Interviewer: The target is a RusA family crossover junction endodeoxyribonuclease from Fusobacterium.

Target sequence: MGQGIKQEYLIPFRPPTVNTYWRRSGKNIHLSEKGTAFKRDVKNFMRTQKNKKLSSEPLAVELILNFKGKTKRDIDNYCKGILDSLTGILWEDDSQIIKLNIEKNIGEKEDNFILRVQEV

Starting nanobody, numbered sequentially: AVQLQASGGGFVQPGGSLRLSCAASGFTSDDYLVGWFRQAPGKEREFVSAIILSNGNTYYADSVKGRFTISRDNSKNTVYLQMNSLRAEDTATYYCAAVDTESDTFWDEWYWGQGTQVTVSS

In silico complex, binder last:
Amino acid sequence: MGQGIKQEYLIPFRPPTVNTYWRRSGKNIHLSEKGTAFKRDVKNFMRTQKNKKLSSEPLAVELILNFKGKTKRDIDNYCKGILDSLTGILWEDDSQIIKLNIEKNIGEKEDNFILRVQEV
Amino acid sequence: AVQLQASGGGFVQPGGSLRLSCAASGFTSDDYLVGWFRQAPGKEREFVSAIILSNGNTYYADSVKGRFTISRDNSKNTVYLQMNSLRAEDTATYYCAAVDTESDTFWDEWYWGQGTQVTVSS
Repeated sequence: MGQGIKQEYLIPFRPPTVNTYWRRSGKNIHLSEKGTAFKRDVKNFMRTQKNKKLSSEPLAVELILNFKGKTKRDIDNYCKGILDSLTGILWEDDSQIIKLNIEKNIGEKEDNFILRVQEV
Repeated sequence: AVQLQASGGGFVQPGGSLRLSCAASGFTSDDYLVGWFRQAPGKEREFVSAIILSNGNTYYADSVKGRFTISRDNSKNTVYLQMNSLRAEDTATYYCAAVDTESDTFWDEWYWGQGTQVTVSS
């Protein structure tokens, strides 16, 4: 990350996959029960964190996914739910994100993810 | 106006336990996140633990996971923090705080109670 405002959060929840975050009902797509719970928990956890800023600027975002087990996981399946859950908290719209780095670690002590956000 | 009364602080040896209580009144919304923050001298206030009153969902800072347990008694409008395996670094003034979770905005301000001192020392 370059110069400017940096924000870093450790969010102590296993992120859902895109397929478990959304649910189809006929032609409509809506938040699933698991997606609703994740978004609510992320929102409430973020209420407790300091130095939050809702940005309207272009953003660089880094995600570090930490998984307890060694289950094979497609790294990109987790992006949509995480990014959606932080809309209205750290950014107004996901389209503000012009750089996105993601890494995955398995065999970790706990399920969590680290989010770093910087204005470009 | 939301009012929060914290109690239960004191002196304890390392490895000991304390239970903090936060009695609340004046809630005007259907649901609140109620919890604890702490501040040691010369440090910024930090989050410890919180609980959603409506459904009992809990949140913990990593530094206290496995040692502290938050709970609620909605019949008494009271939230408890059971602190076990206390360490010197847990020494701080502990503040009860509450925020409305039913409003339309994420950015509601917290209501803060008076602090209660926890001192962990040999």

All structures and binding outcomes here are predictions, with no measurements behind them.

What does T101D+F106E do to the binder?

Designer: In CDR3, T101 rests against target R47, and F106 against target K43, M46, R47, K52 and I89. Predicted binding is weaker. D101 makes a backbone hydrogen bond with R47 and E106 a salt bridge with K52, but these apparently cannot replace the ring's broad packing.

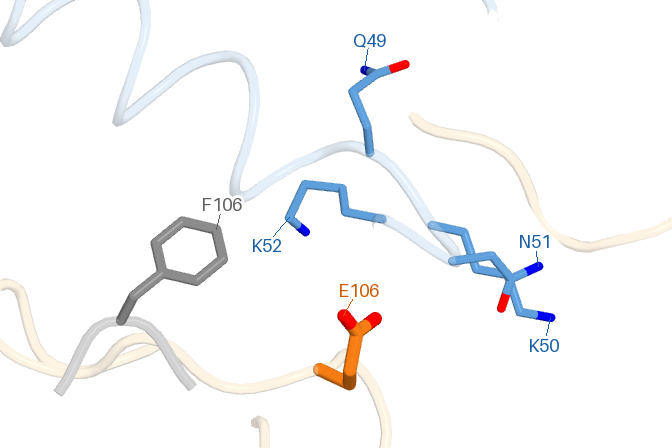
F106E near target Q49, K50, N51 and K52, with the old binder overlaid on the new pose, the old side chain gray, the new orange and target residues blue. Only one of the repeated predictions is pictured each time, with dashes for its possible hydrogen bonds; the text follows the consensus of the predictions, so the two can differ.

Interviewer: And T101Y+W107V?

Designer: This changes T101, beside target R47, and CDR3's W107, which lies against target K52, K53 and L54. It is predicted to be very damaging. No reliable pose emerges, so contacts cannot explain the loss, though valine may be too small to replace tryptophan.

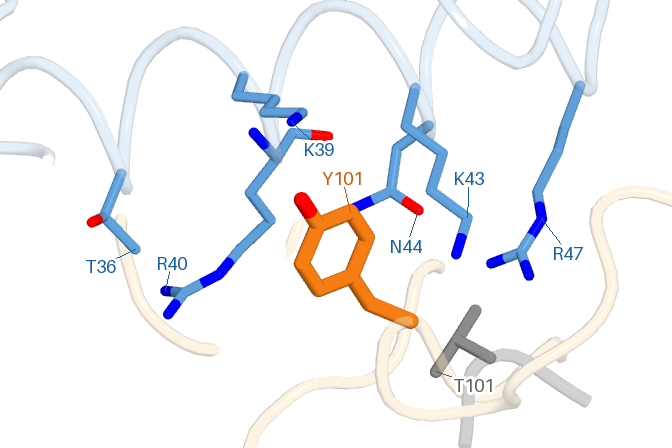
T101Y with target R40, K43, N44 and R47.

Interviewer: What about F106I+W110R?

Designer: F106 covers the patch around target M46, while W110, also in CDR3, packs against target R47 and T48 and hydrogen-bonds to R47's backbone. The pair is predicted to destabilize the complex greatly, leaving its geometry uncertain. Arginine plausibly fares poorly beside the positive R47.

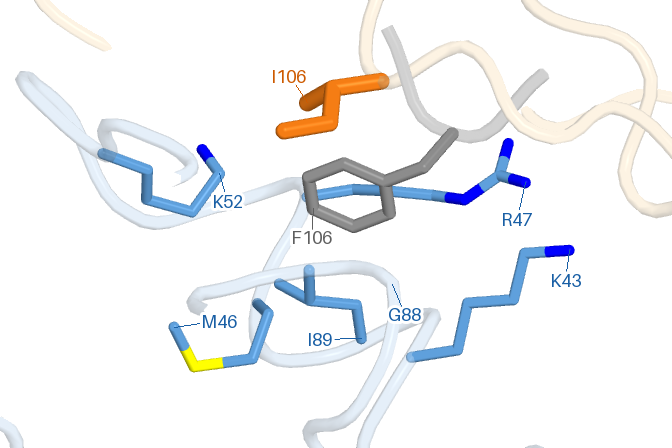
F106I with target K43, M46, R47 and I89.

Interviewer: How does N57Y+W110S fare?

Designer: N57 in CDR2 only grazes target R40 and D41, whereas W110 holds target R47 and T48. Predicted binding is far weaker, with no dependable pose. Losing the large indole ring is a likely cause, but the mutations are not separated.

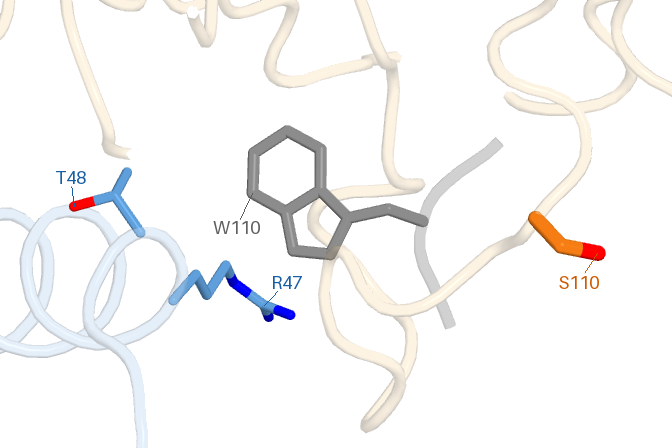
W110S overlaid on the earlier design's pose, beside target R47 and T48.

Interviewer: What happens with W107D+W110R?

Designer: These tryptophans cover target K52 through L54 and target R47 and T48, respectively. The change is expected to reduce affinity sharply. The binder cannot be placed with confidence, perhaps because charged groups substitute poorly for broad aromatic surfaces.

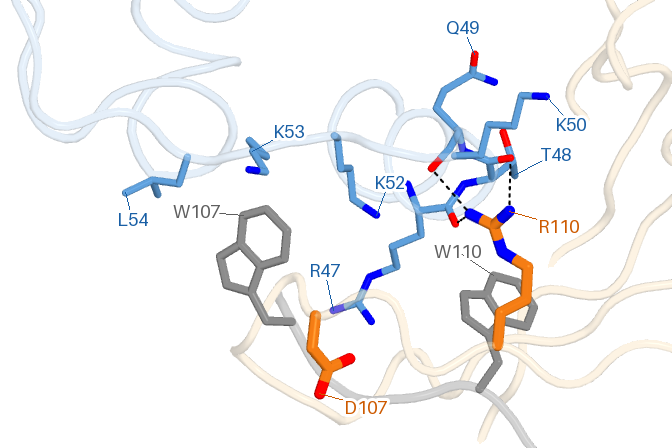
W107D+W110R with target R47, T48, K52, K53 and L54.

Interviewer: And Y59K+F106Y?

Designer: Y59 in CDR2 meets target F13, D41, N44 and F45, hydrogen-bonding to D41, and F106 reaches target M46 and I89. This candidate is predicted to be very harmful. There is no trustworthy pose, but both mutations add polarity at partly hydrophobic sites, which may be costly.

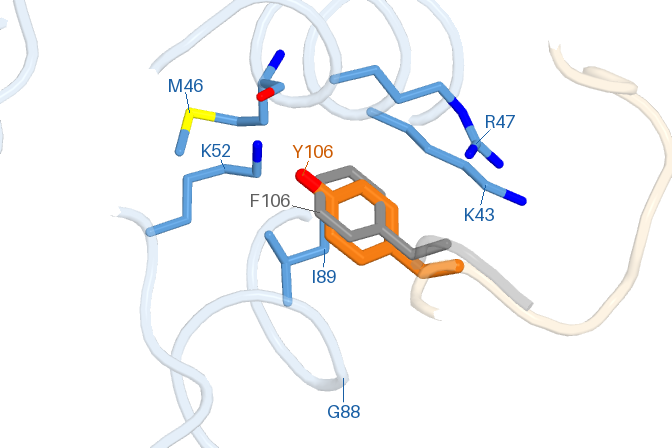
F106Y with target K43, M46, R47 and I89.

Interviewer: What about L33T+W107Y?

Designer: L33 in CDR1 leans on target N44 and R47, and W107 on target K52 through L54. Predicted binding is much weaker, and the arrangement is unresolved. Both side chains shrink, so lost packing is plausible at either site.

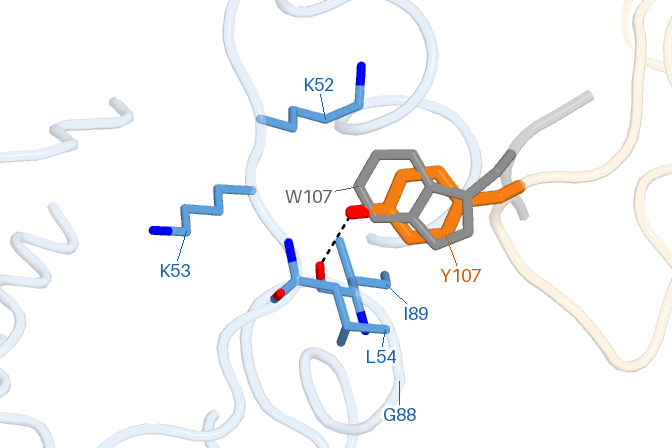
W107Y with target K52, K53, L54 and I89.

Interviewer: How about I52L+S103G?

Designer: I52 in CDR2 packs against target N44, while S103 in CDR3 has no lasting contact. The pair is predicted to stabilize the complex and becomes the incumbent. L52 only brushes N44, but binder T105 gains hydrogen bonds to target R47 as F106 loses its backbone bond there. Glycine may let the loop settle differently, although neither mutation can be credited alone.

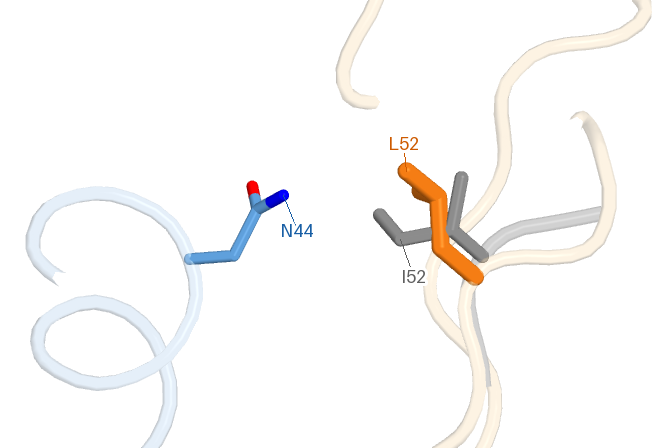
I52L beside target N44.

Interviewer: What does T105D+W110T do to that incumbent?

Designer: Both CDR3 residues hydrogen-bond to target R47, and W110 also covers target T48. The candidate is predicted to be highly damaging. D105 merely skims target K43 and R47, and T110 makes no steady contact. Every candidate replacing W110 fares far worse, suggesting that its ring matters, though it never changes alone.

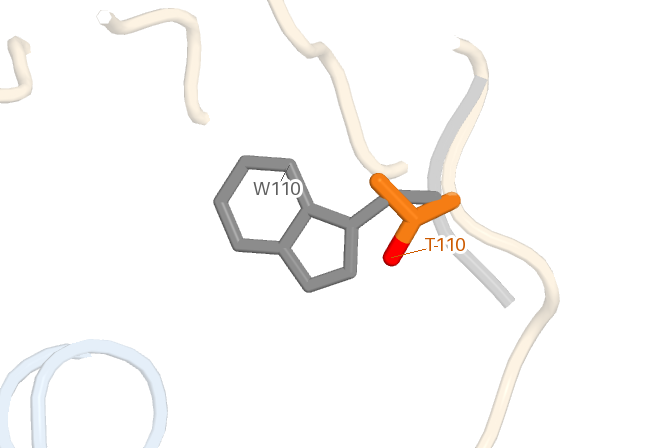
W110T with the old binder overlaid on the new pose and no target residue near enough to draw.

Interviewer: And N57H+F106D?

Designer: In the incumbent, N57 hydrogen-bonds to target D41, and F106 still covers target M46, I89 and their neighbors. Predicted binding is weaker. H57 keeps the bond and adds packing, but D106 disengages and binder T105 loses its bonds to target R47. Binder W107 picks up target K43 and M46, apparently without making up for the missing phenylalanine.

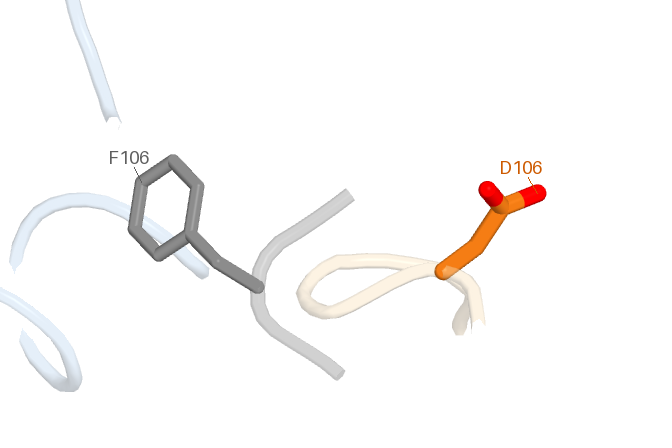
F106D with the old binder overlaid on the new pose and no target residue in drawing range.

Interviewer: What about F106E+W107D?

Designer: Together these rings span target K43, M46, R47, K52 through L54, and I89. The swap is expected to reduce affinity. E106 just grazes L54, and D107 has no stable partner. Acids might seem suited to so many lysines, but this surface probably favors packing against their hydrocarbon stems.

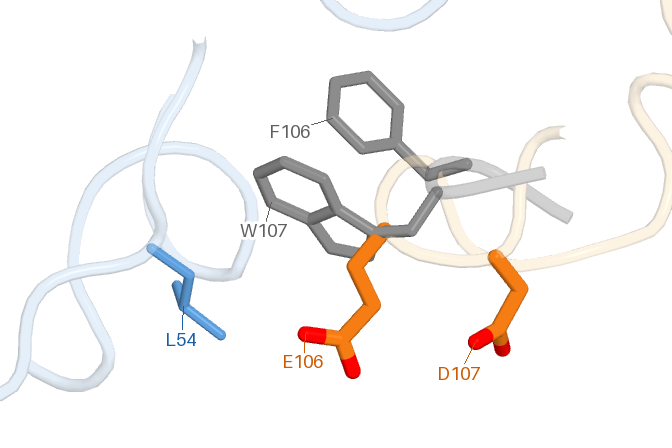
F106E+W107D near target L54, with the old binder overlaid on the new pose.

Interviewer: How does L52P+Y59F fare?

Designer: L52 brushes target N44, while Y59 sits on target F13 and F45 and hydrogen-bonds to target D41 and N44. The pair is predicted to be advantageous and is carried forward. P52 still only brushes N44. F59 gives up the hydrogen bonds and packs against target F13, N44, F45 and T48. Binder N55 gains packing on target R40, and binder N57 adds packing and a backbone bond with D41. Proline may shape CDR2 while phenylalanine suits the aromatic patch, but their shares are unknown.

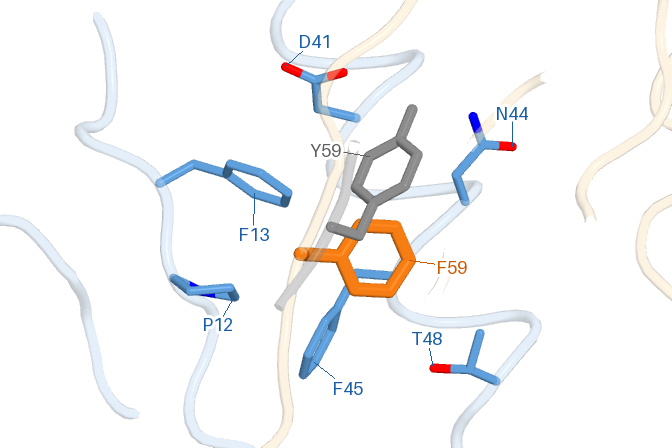
Y59F with target F13, D41, N44, F45 and T48.

Interviewer: And G103D+T105Q?

Designer: G103 lightly touches target K43, and T105 hydrogen-bonds to target R47. This is predicted to destabilize the complex. Neither new residue holds a contact, and binder K65 loses its salt bridge to target E110. The loop may need small residues here to engage R47 well.

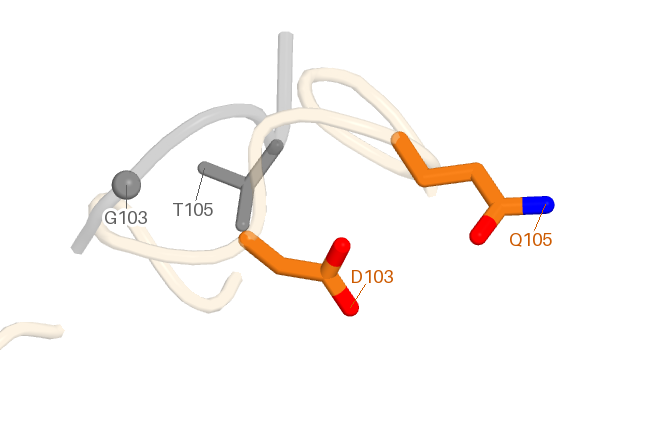
G103D+T105Q with the old binder overlaid on the new pose and no target residue close enough to show.

Interviewer: What does D100R+T101W do?

Designer: In CDR3, D100 grazes target R47 and T101 rests on it. Predicted binding is far weaker. R100 makes a backbone bond with R47, and W101 reaches target R40 and K43, but binder F37, N55 and K65 lose interactions with target T48, R40 and E110, respectively. Added bulk and positive charge may unsettle the wider fit.

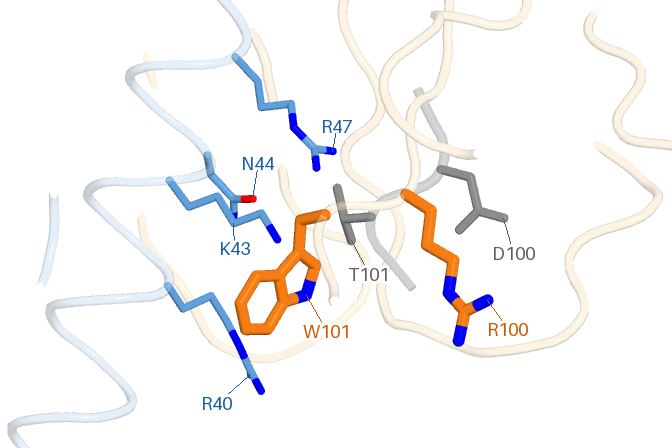
D100R+T101W with target R40, K43, N44 and R47.

Interviewer: What about A50S+G56E?

Designer: Both CDR2 residues make glancing contacts, A50 with target T48 and G56 with target R40 and D41. The pair is predicted to be harmful. S50 still only skims T48, and E56 has no steady contact. Binder N55 loses its packing on R40, N57 its backbone bond with D41, and F59 its packing on T48. Glycine may permit a turn that supports these contacts.

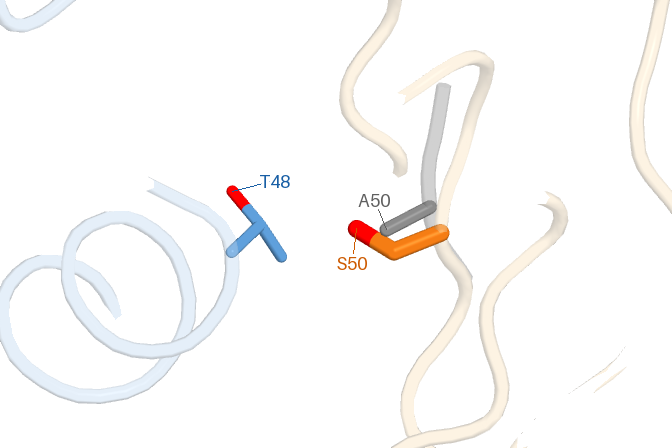
A50S beside target T48.

Interviewer: Which design is best overall?

Designer: The incumbent carrying I52P+Y59F+S103G, whose predicted binding is far stronger than the start's, with a confidently modelled interface.

Final sequence: AVQLQASGGGFVQPGGSLRLSCAASGFTSDDYLVGWFRQAPGKEREFVSAIPLSNGNTFYADSVKGRFTISRDNSKNTVYLQMNSLRAEDTATYYCAAVDTEGDTFWDEWYWGQGTQVTVSS

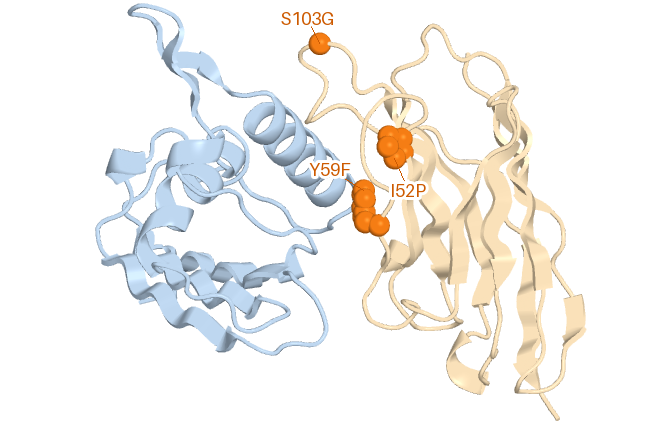
The final complex, with the target pale blue, the binder pale orange and the I52P+Y59F+S103G sites as orange spheres.

Interviewer: What does this target want from a binder?

Designer: The predictions favor aromatic packing: binder F106 and W107 across target M46, L54, I89 and the surrounding basic residues, W110 on target R47 and T48, and F59 against target F13 and F45. Target R47 is a hub, also held by binder L33, T101 and the hydrogen-bonding T105. Binder N55 and N57 supply polar contacts to target R40 and D41, while the framework's F37 and F47 cover target T48, and its E44 and K65 pair with target K50 and E110.

They also favor proline at binder position 52 and glycine at 56 and 103, probably for loop shape. They disfavor trading the aromatics for charged or smaller residues and adding bulk at binder positions 100 and 101. Because the mutations all come in pairs, each single-position preference remains an inference.